# Mutations of a minibinder against a Planctomycetota protein phosphatase

The target was a protein phosphatase from Planctomycetota, possibly a single domain of a larger protein.

Target sequence: MREIEPGRLWIGNSGDLQDPARWLPLNVEAVVELADSEPAAHLPRHLIHCRFPLADGGENPDWLIRIAAQTVADLIRDRIPTLVACAWGMSRSLVTVATGLALVRRSSIRQELLSLTATGPADVSPALVAQFQAVCERA

The site comprised a helical stretch from target R110 to T117, a loop through P121, A122, D123, V124 and S125, and the following helix from P126 to Q133. Target D56 and M90 lay on neighbouring loops.

Starting binder sequence (79 residues): QRRRERAALLRQIRRAVEYLEWLEQGSDEEFVIQIFQNAMNYGGFFAADDEEVDFDPESLRRFLRRRYRRLLRRLRRIQ

In the starting model, the binder's first helix met the target around D123 to P126, with binder R15 forming salt bridges to target D56 and D123. The second helix ran from target R110 towards P121. All structures and binding outcomes here were computed, with no experimental measurement behind them. Each design added one mutation to the current lead, initially the starting binder.

## E18M

After E18M, the binder showed a predicted loss in affinity relative to the current lead. Binder E18, in the first helix, had hydrogen-bonded to target S125 and packed against P126. Methionine offers no carboxylate for that bond, a plausible cause, although the mutant could not be placed reliably on the target.

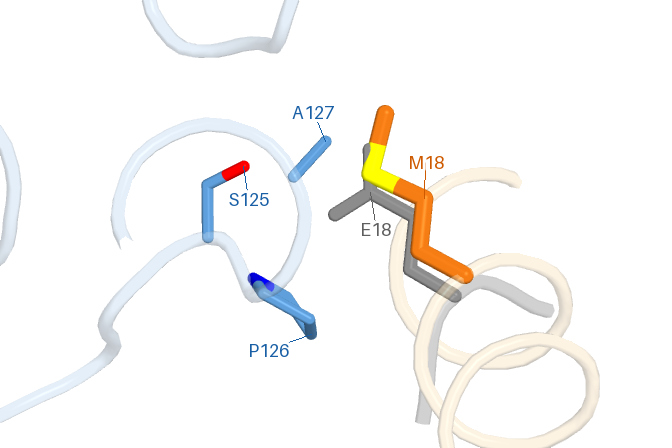
E18M near target S125, P126 and A127, with the old side chain gray, the new one orange and target residues blue. Throughout, dashed lines are the polar contacts of just the one model drawn; only those that persist from model to model count as bonds in the text.

## I35W

With I35W installed, the model gave a roughly equivalent binder, and the mutation was not kept. In the second helix, I35 had contacted target L113, L114 and T117, whereas tryptophan touched T117 and V124. Binder Y19 gained a hydrogen bond to target D123 while binder F45 lost its packing there, so the changes may have cancelled.

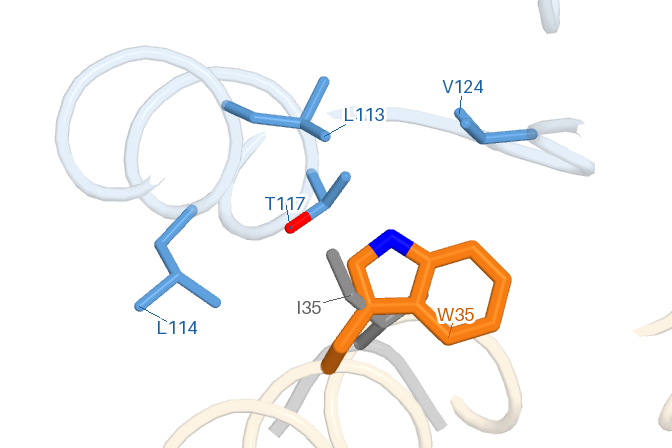
I35W with target L113, L114, T117 and V124.

## F31Q

Swapping in F31Q gave a weaker predicted binder. The second-helix phenylalanine had rested against target R110 and L114. No dependable pose emerged for the mutant, but a polar amide is presumably a poor substitute for a ring against leucine and the aliphatic stem of arginine.

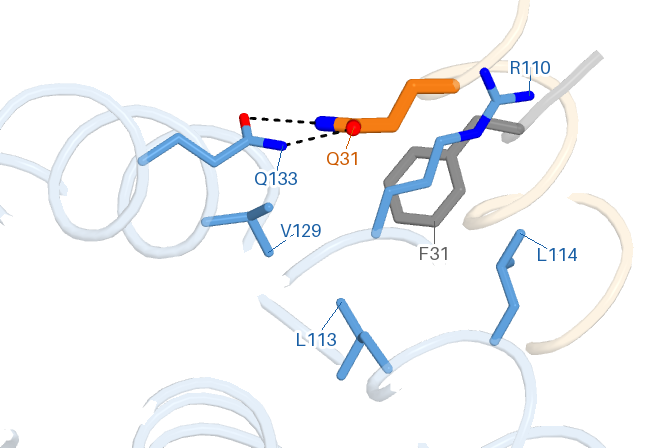
F31Q with target R110, L113, L114, V129 and Q133.

## Q34V

For Q34V, computed affinity improved, and this design became the current lead. Both side chains at this second-helix position contacted target L114, but valine probably made a better nonpolar partner. Elsewhere, binder E18 gained packing and a backbone hydrogen bond at target A127, and binder A39 reached target D123. Binder I35, N38 and Y42 gave up contacts with target L114 or A118.

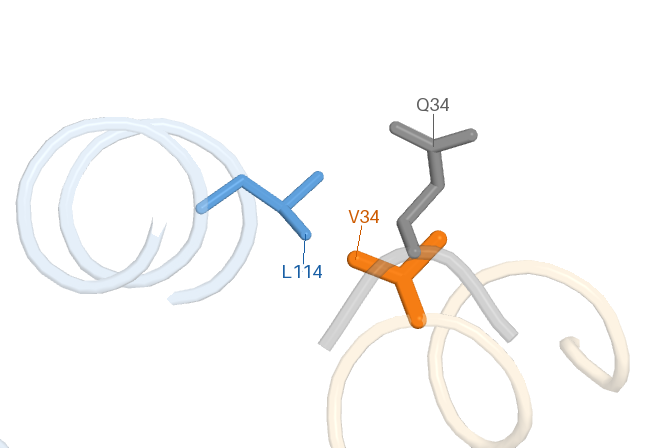
Q34V beside target L114.

## Q37D

The Q37D variant was expected to bind far more weakly than the current lead. Neither residue at this second-helix position touched the target consistently, so direct contacts did not explain the result. Aspartate is a poor helix former and may have acted indirectly. Among other changes, binder E18 lost its bond to the target A127 backbone.

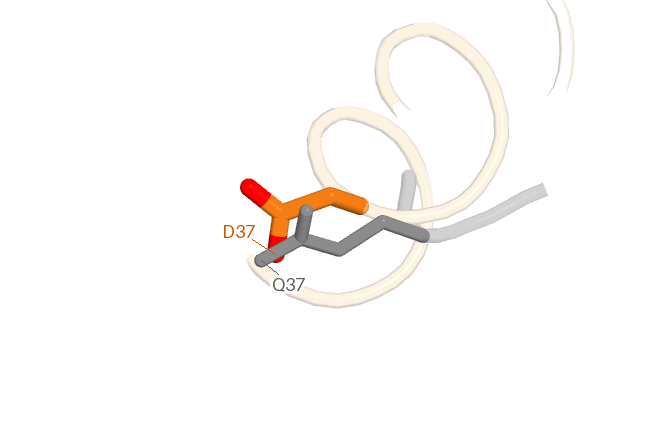
Q37D, with no target residue close enough to be drawn.

## E18A

After E18A, the model indicated a large loss in affinity. Alanine still touched target P126, but the hydrogen bonds to S125 and the A127 backbone disappeared, as did the salt bridge from binder R14 to target E59. As with methionine, removing the hydrogen-bond acceptor was the likely cost.

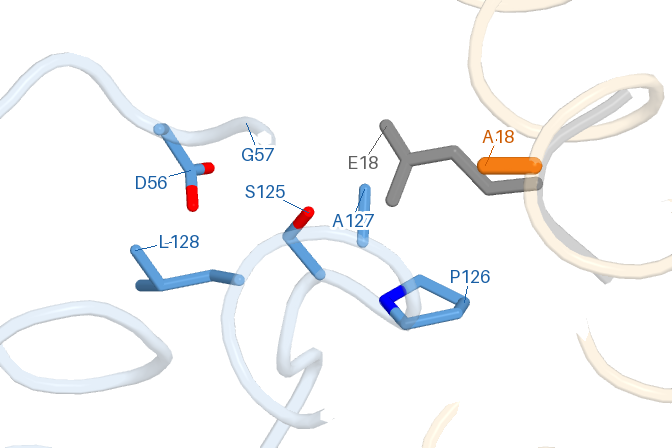
E18A with target S125, P126 and A127 and nearby D56 and G57.

## Y19A

With Y19A installed, the binder was predicted to be markedly inferior. In the current lead, this first-helix tyrosine packed against target P126. Aromatic rings stack well on proline, and a methyl group could hardly cover the same surface. This remained an inference, since the mutant's pose was uncertain.

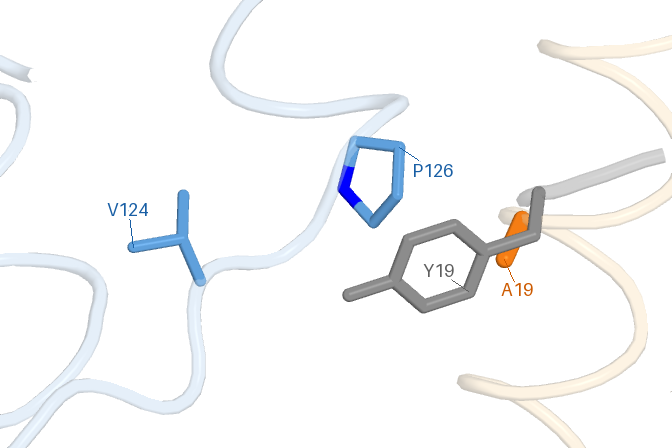
Y19A near target V124 and P126.

## F31M

Swapping in F31M left the binder weaker in the prediction. F31 by now contacted target R110, L113, L114 and V129, of which methionine retained only R110 and L114. Binder F45 also lost a backbone hydrogen bond to target D123. Together with F31Q, this suggested that the patch needed a broad ring as well as hydrophobicity.

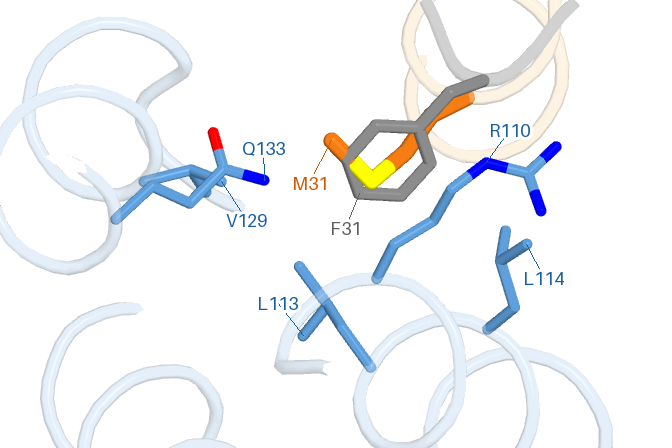
F31M among target R110, L113, L114, V129 and Q133.

## G44P

For G44P, modelled affinity was about unchanged, and the current lead stayed. This glycine, in the loop after the second helix, had only grazed target D123, and proline brushed both D123 and M90. The loop apparently tolerated a more rigid residue, although binder F45 lost its backbone hydrogen bond to target D123.

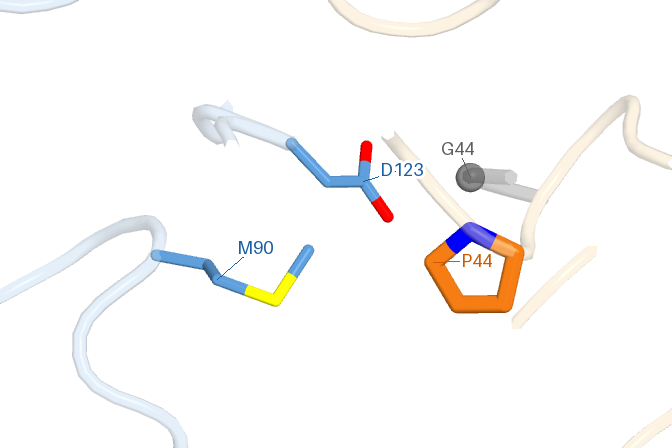
G44P near target M90 and D123.

## Y19L

The Y19L variant was expected to bind much less tightly than the current lead. Like Y19A, it removed the ring that lay against target P126 and yielded no trustworthy pose. Even a sizeable aliphatic side chain thus seemed insufficient, though neither mutation separated the role of the ring from that of its hydroxyl.

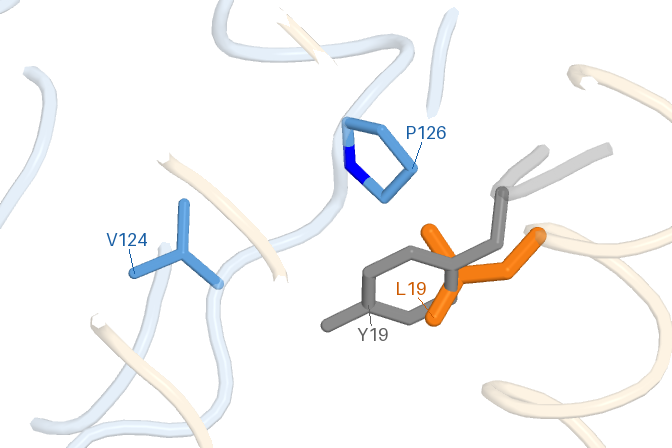
Y19L near target V124 and P126.

## E18D

After E18D, predicted affinity fell. Aspartate preserved the charge and the packing against target P126, but made neither hydrogen bond, to S125 or to the A127 backbone. Being one methylene shorter, it probably could not reach them. All the replacements of binder E18 were therefore consistent with a need for both length and a polar tip.

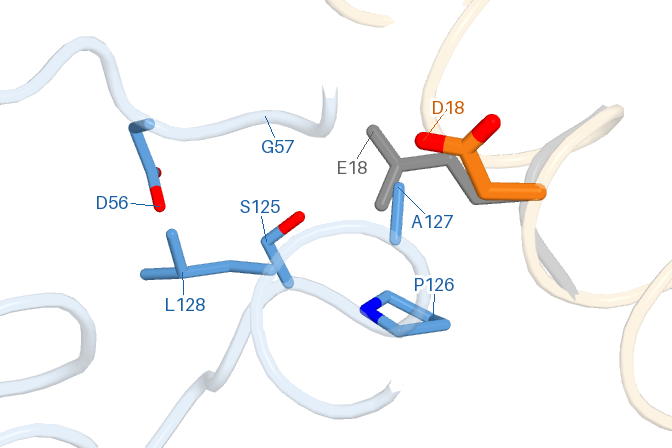
E18D with target S125, P126 and A127 and nearby D56 and G57.

## Y42V

With Y42V installed, the binder proved superior in the model and became the current lead, carrying Q34V + Y42V. Late in the second helix, tyrosine had contacted target G120 and P121, while valine kept only P121. Binder N38 shifted its packing from target T117 to A122, and binder A39 formed a main-chain hydrogen bond with the A122 backbone. The smaller residue may have let the helix settle against this loop, offsetting the loss of binder F45's bond to target D123.

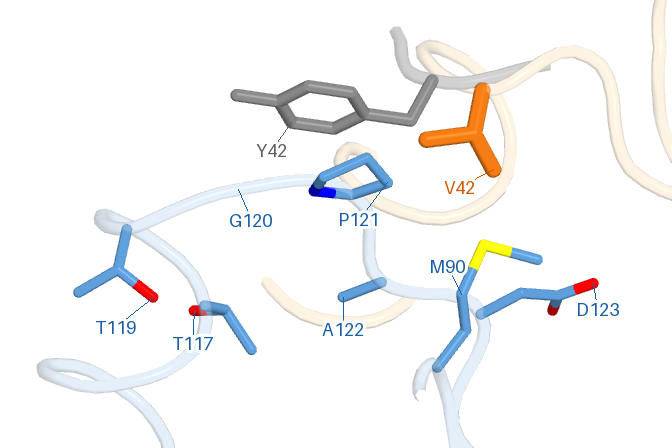
Y42V beside the target loop from T119 to D123, with M90 and T117.

## G43Q

Swapping in G43Q produced a far weaker predicted binder. The loop glycine had made no persistent target contact, and glutamine barely reached target P121 and A122. Binder R11 gained a salt bridge to target D123, but binder E18 lost target A127 and binder W22 lost target V129. Glycine may have allowed a turn that glutamine adopts less readily.

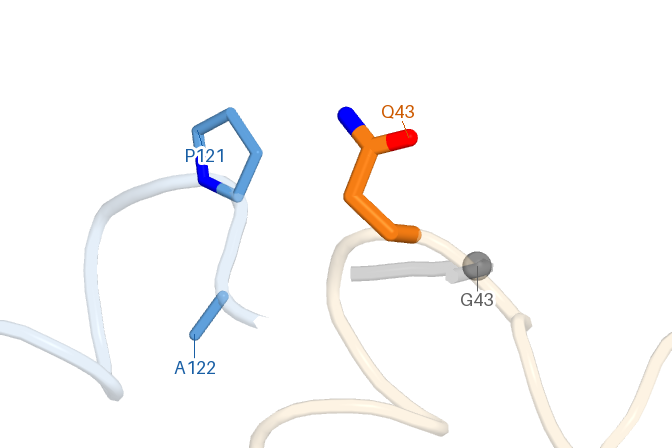
G43Q near target P121 and A122, with the old binder laid onto the new pose.

## A39M

For A39M, computed affinity worsened sharply. The second-helix alanine had packed against target D123 and shared a main-chain hydrogen bond with A122. Methionine touched both residues, but that bond was lost and the binder shifted, parting binder E18 from target A127 and binder W22 from target V129. Added nonpolar bulk apparently suited this polar stretch poorly.

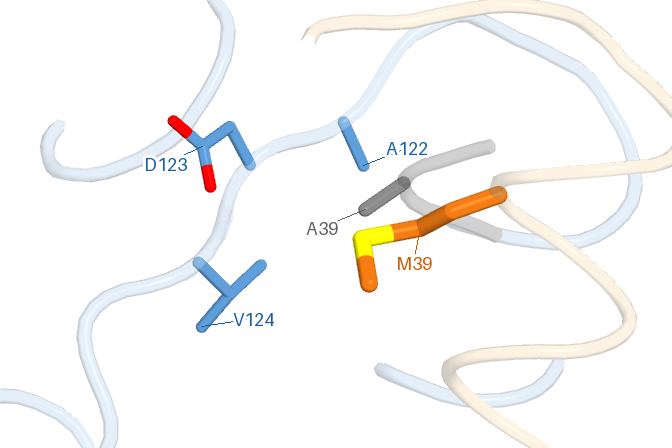
A39M with target A122, D123 and V124, with the old binder laid onto the new pose.

## A39Q

The A39Q variant was expected to bind about as tightly as the current lead and was not retained. The pose again shifted, and binder E18 lost its bonds to target S125 and A127. Unlike methionine, however, glutamine hydrogen-bonded to the backbone of target T117, G120 and A122. These bonds, with new salt bridges from binder R11 and R14 to target D123 and D56 respectively, may have compensated.

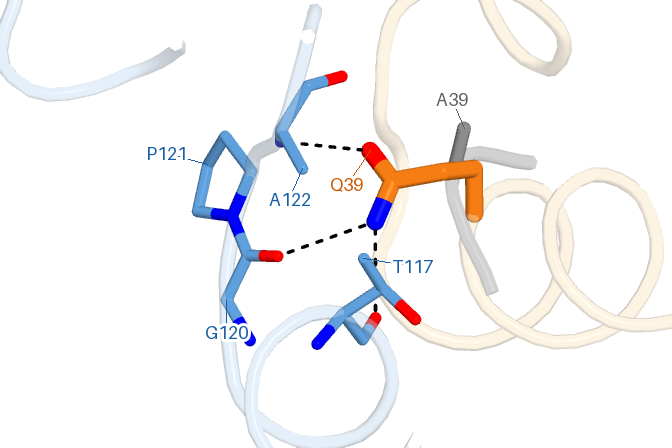
A39Q with target T117, G120, P121 and A122, with the old binder laid onto the new pose.

## I35L

After I35L, the binder showed a predicted gain in affinity and became the current lead. Isoleucine had packed against target L113, whereas leucine only lightly touched L113, V124, P126 and V129. The benefit may have come through its neighbours, since binder W22 gained contact with target A130 and binder V32 with target P126. Leucine's shape perhaps allowed a closer overall fit than isoleucine or tryptophan had.

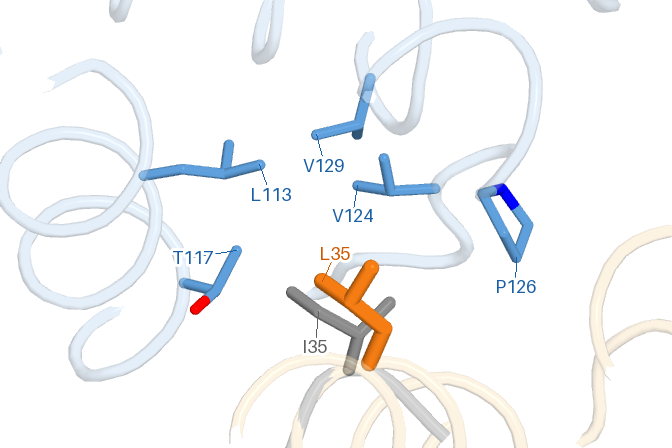
I35L among target L113, T117, V124, P126 and V129.

## The final design and what the target favored

The best design was Q34V + Y42V + I35L. It was predicted to bind far better than the starting binder, with a confidently modelled interface.

Final binder sequence: QRRRERAALLRQIRRAVEYLEWLEQGSDEEFVIVLFQNAMNVGGFFAADDEEVDFDPESLRRFLRRRYRRLLRRLRRIQ

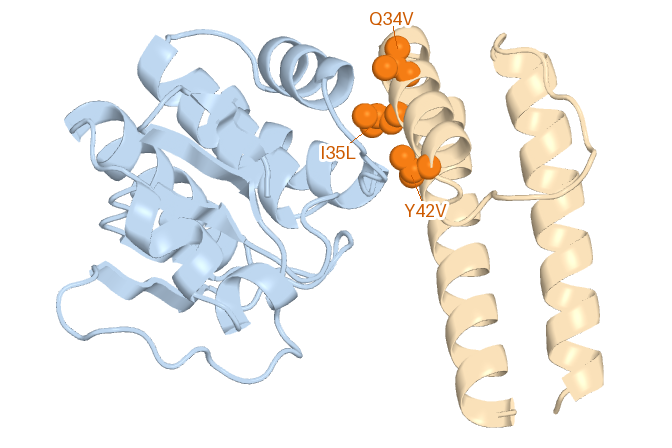
The final complex, with the target pale blue, the binder pale orange and the side chains changed by Q34V + Y42V + I35L as orange spheres.

The predictions favored aromatic side chains on the target's nonpolar surface: binder Y19 against target P126, and binder F31 across target R110, L113, L114 and V129. They also favored glutamate at binder position 18, long enough to hydrogen-bond to target S125 and the A127 backbone. Around these, modest aliphatic residues did best, with binder V34 on target L114, binder L35 near target L113 and V124, and binder V42 on target M90 and P121.

Other binder residues supported the modelled interface but were never mutated, so their importance remained untested. R15 paired with target D56 and D123, D28 paired with target R110, W22 covered target P126, V129 and A130, N38 hydrogen-bonded to target T117, and F45 contacted target D123.

The models argued against shortening binder E18 or making it nonpolar, and against removing the rings of binder Y19 or F31. They also disfavored methionine at binder position 39, aspartate at 37 and glutamine in place of G43. The last two showed that a position without steady target contact was not necessarily free to change.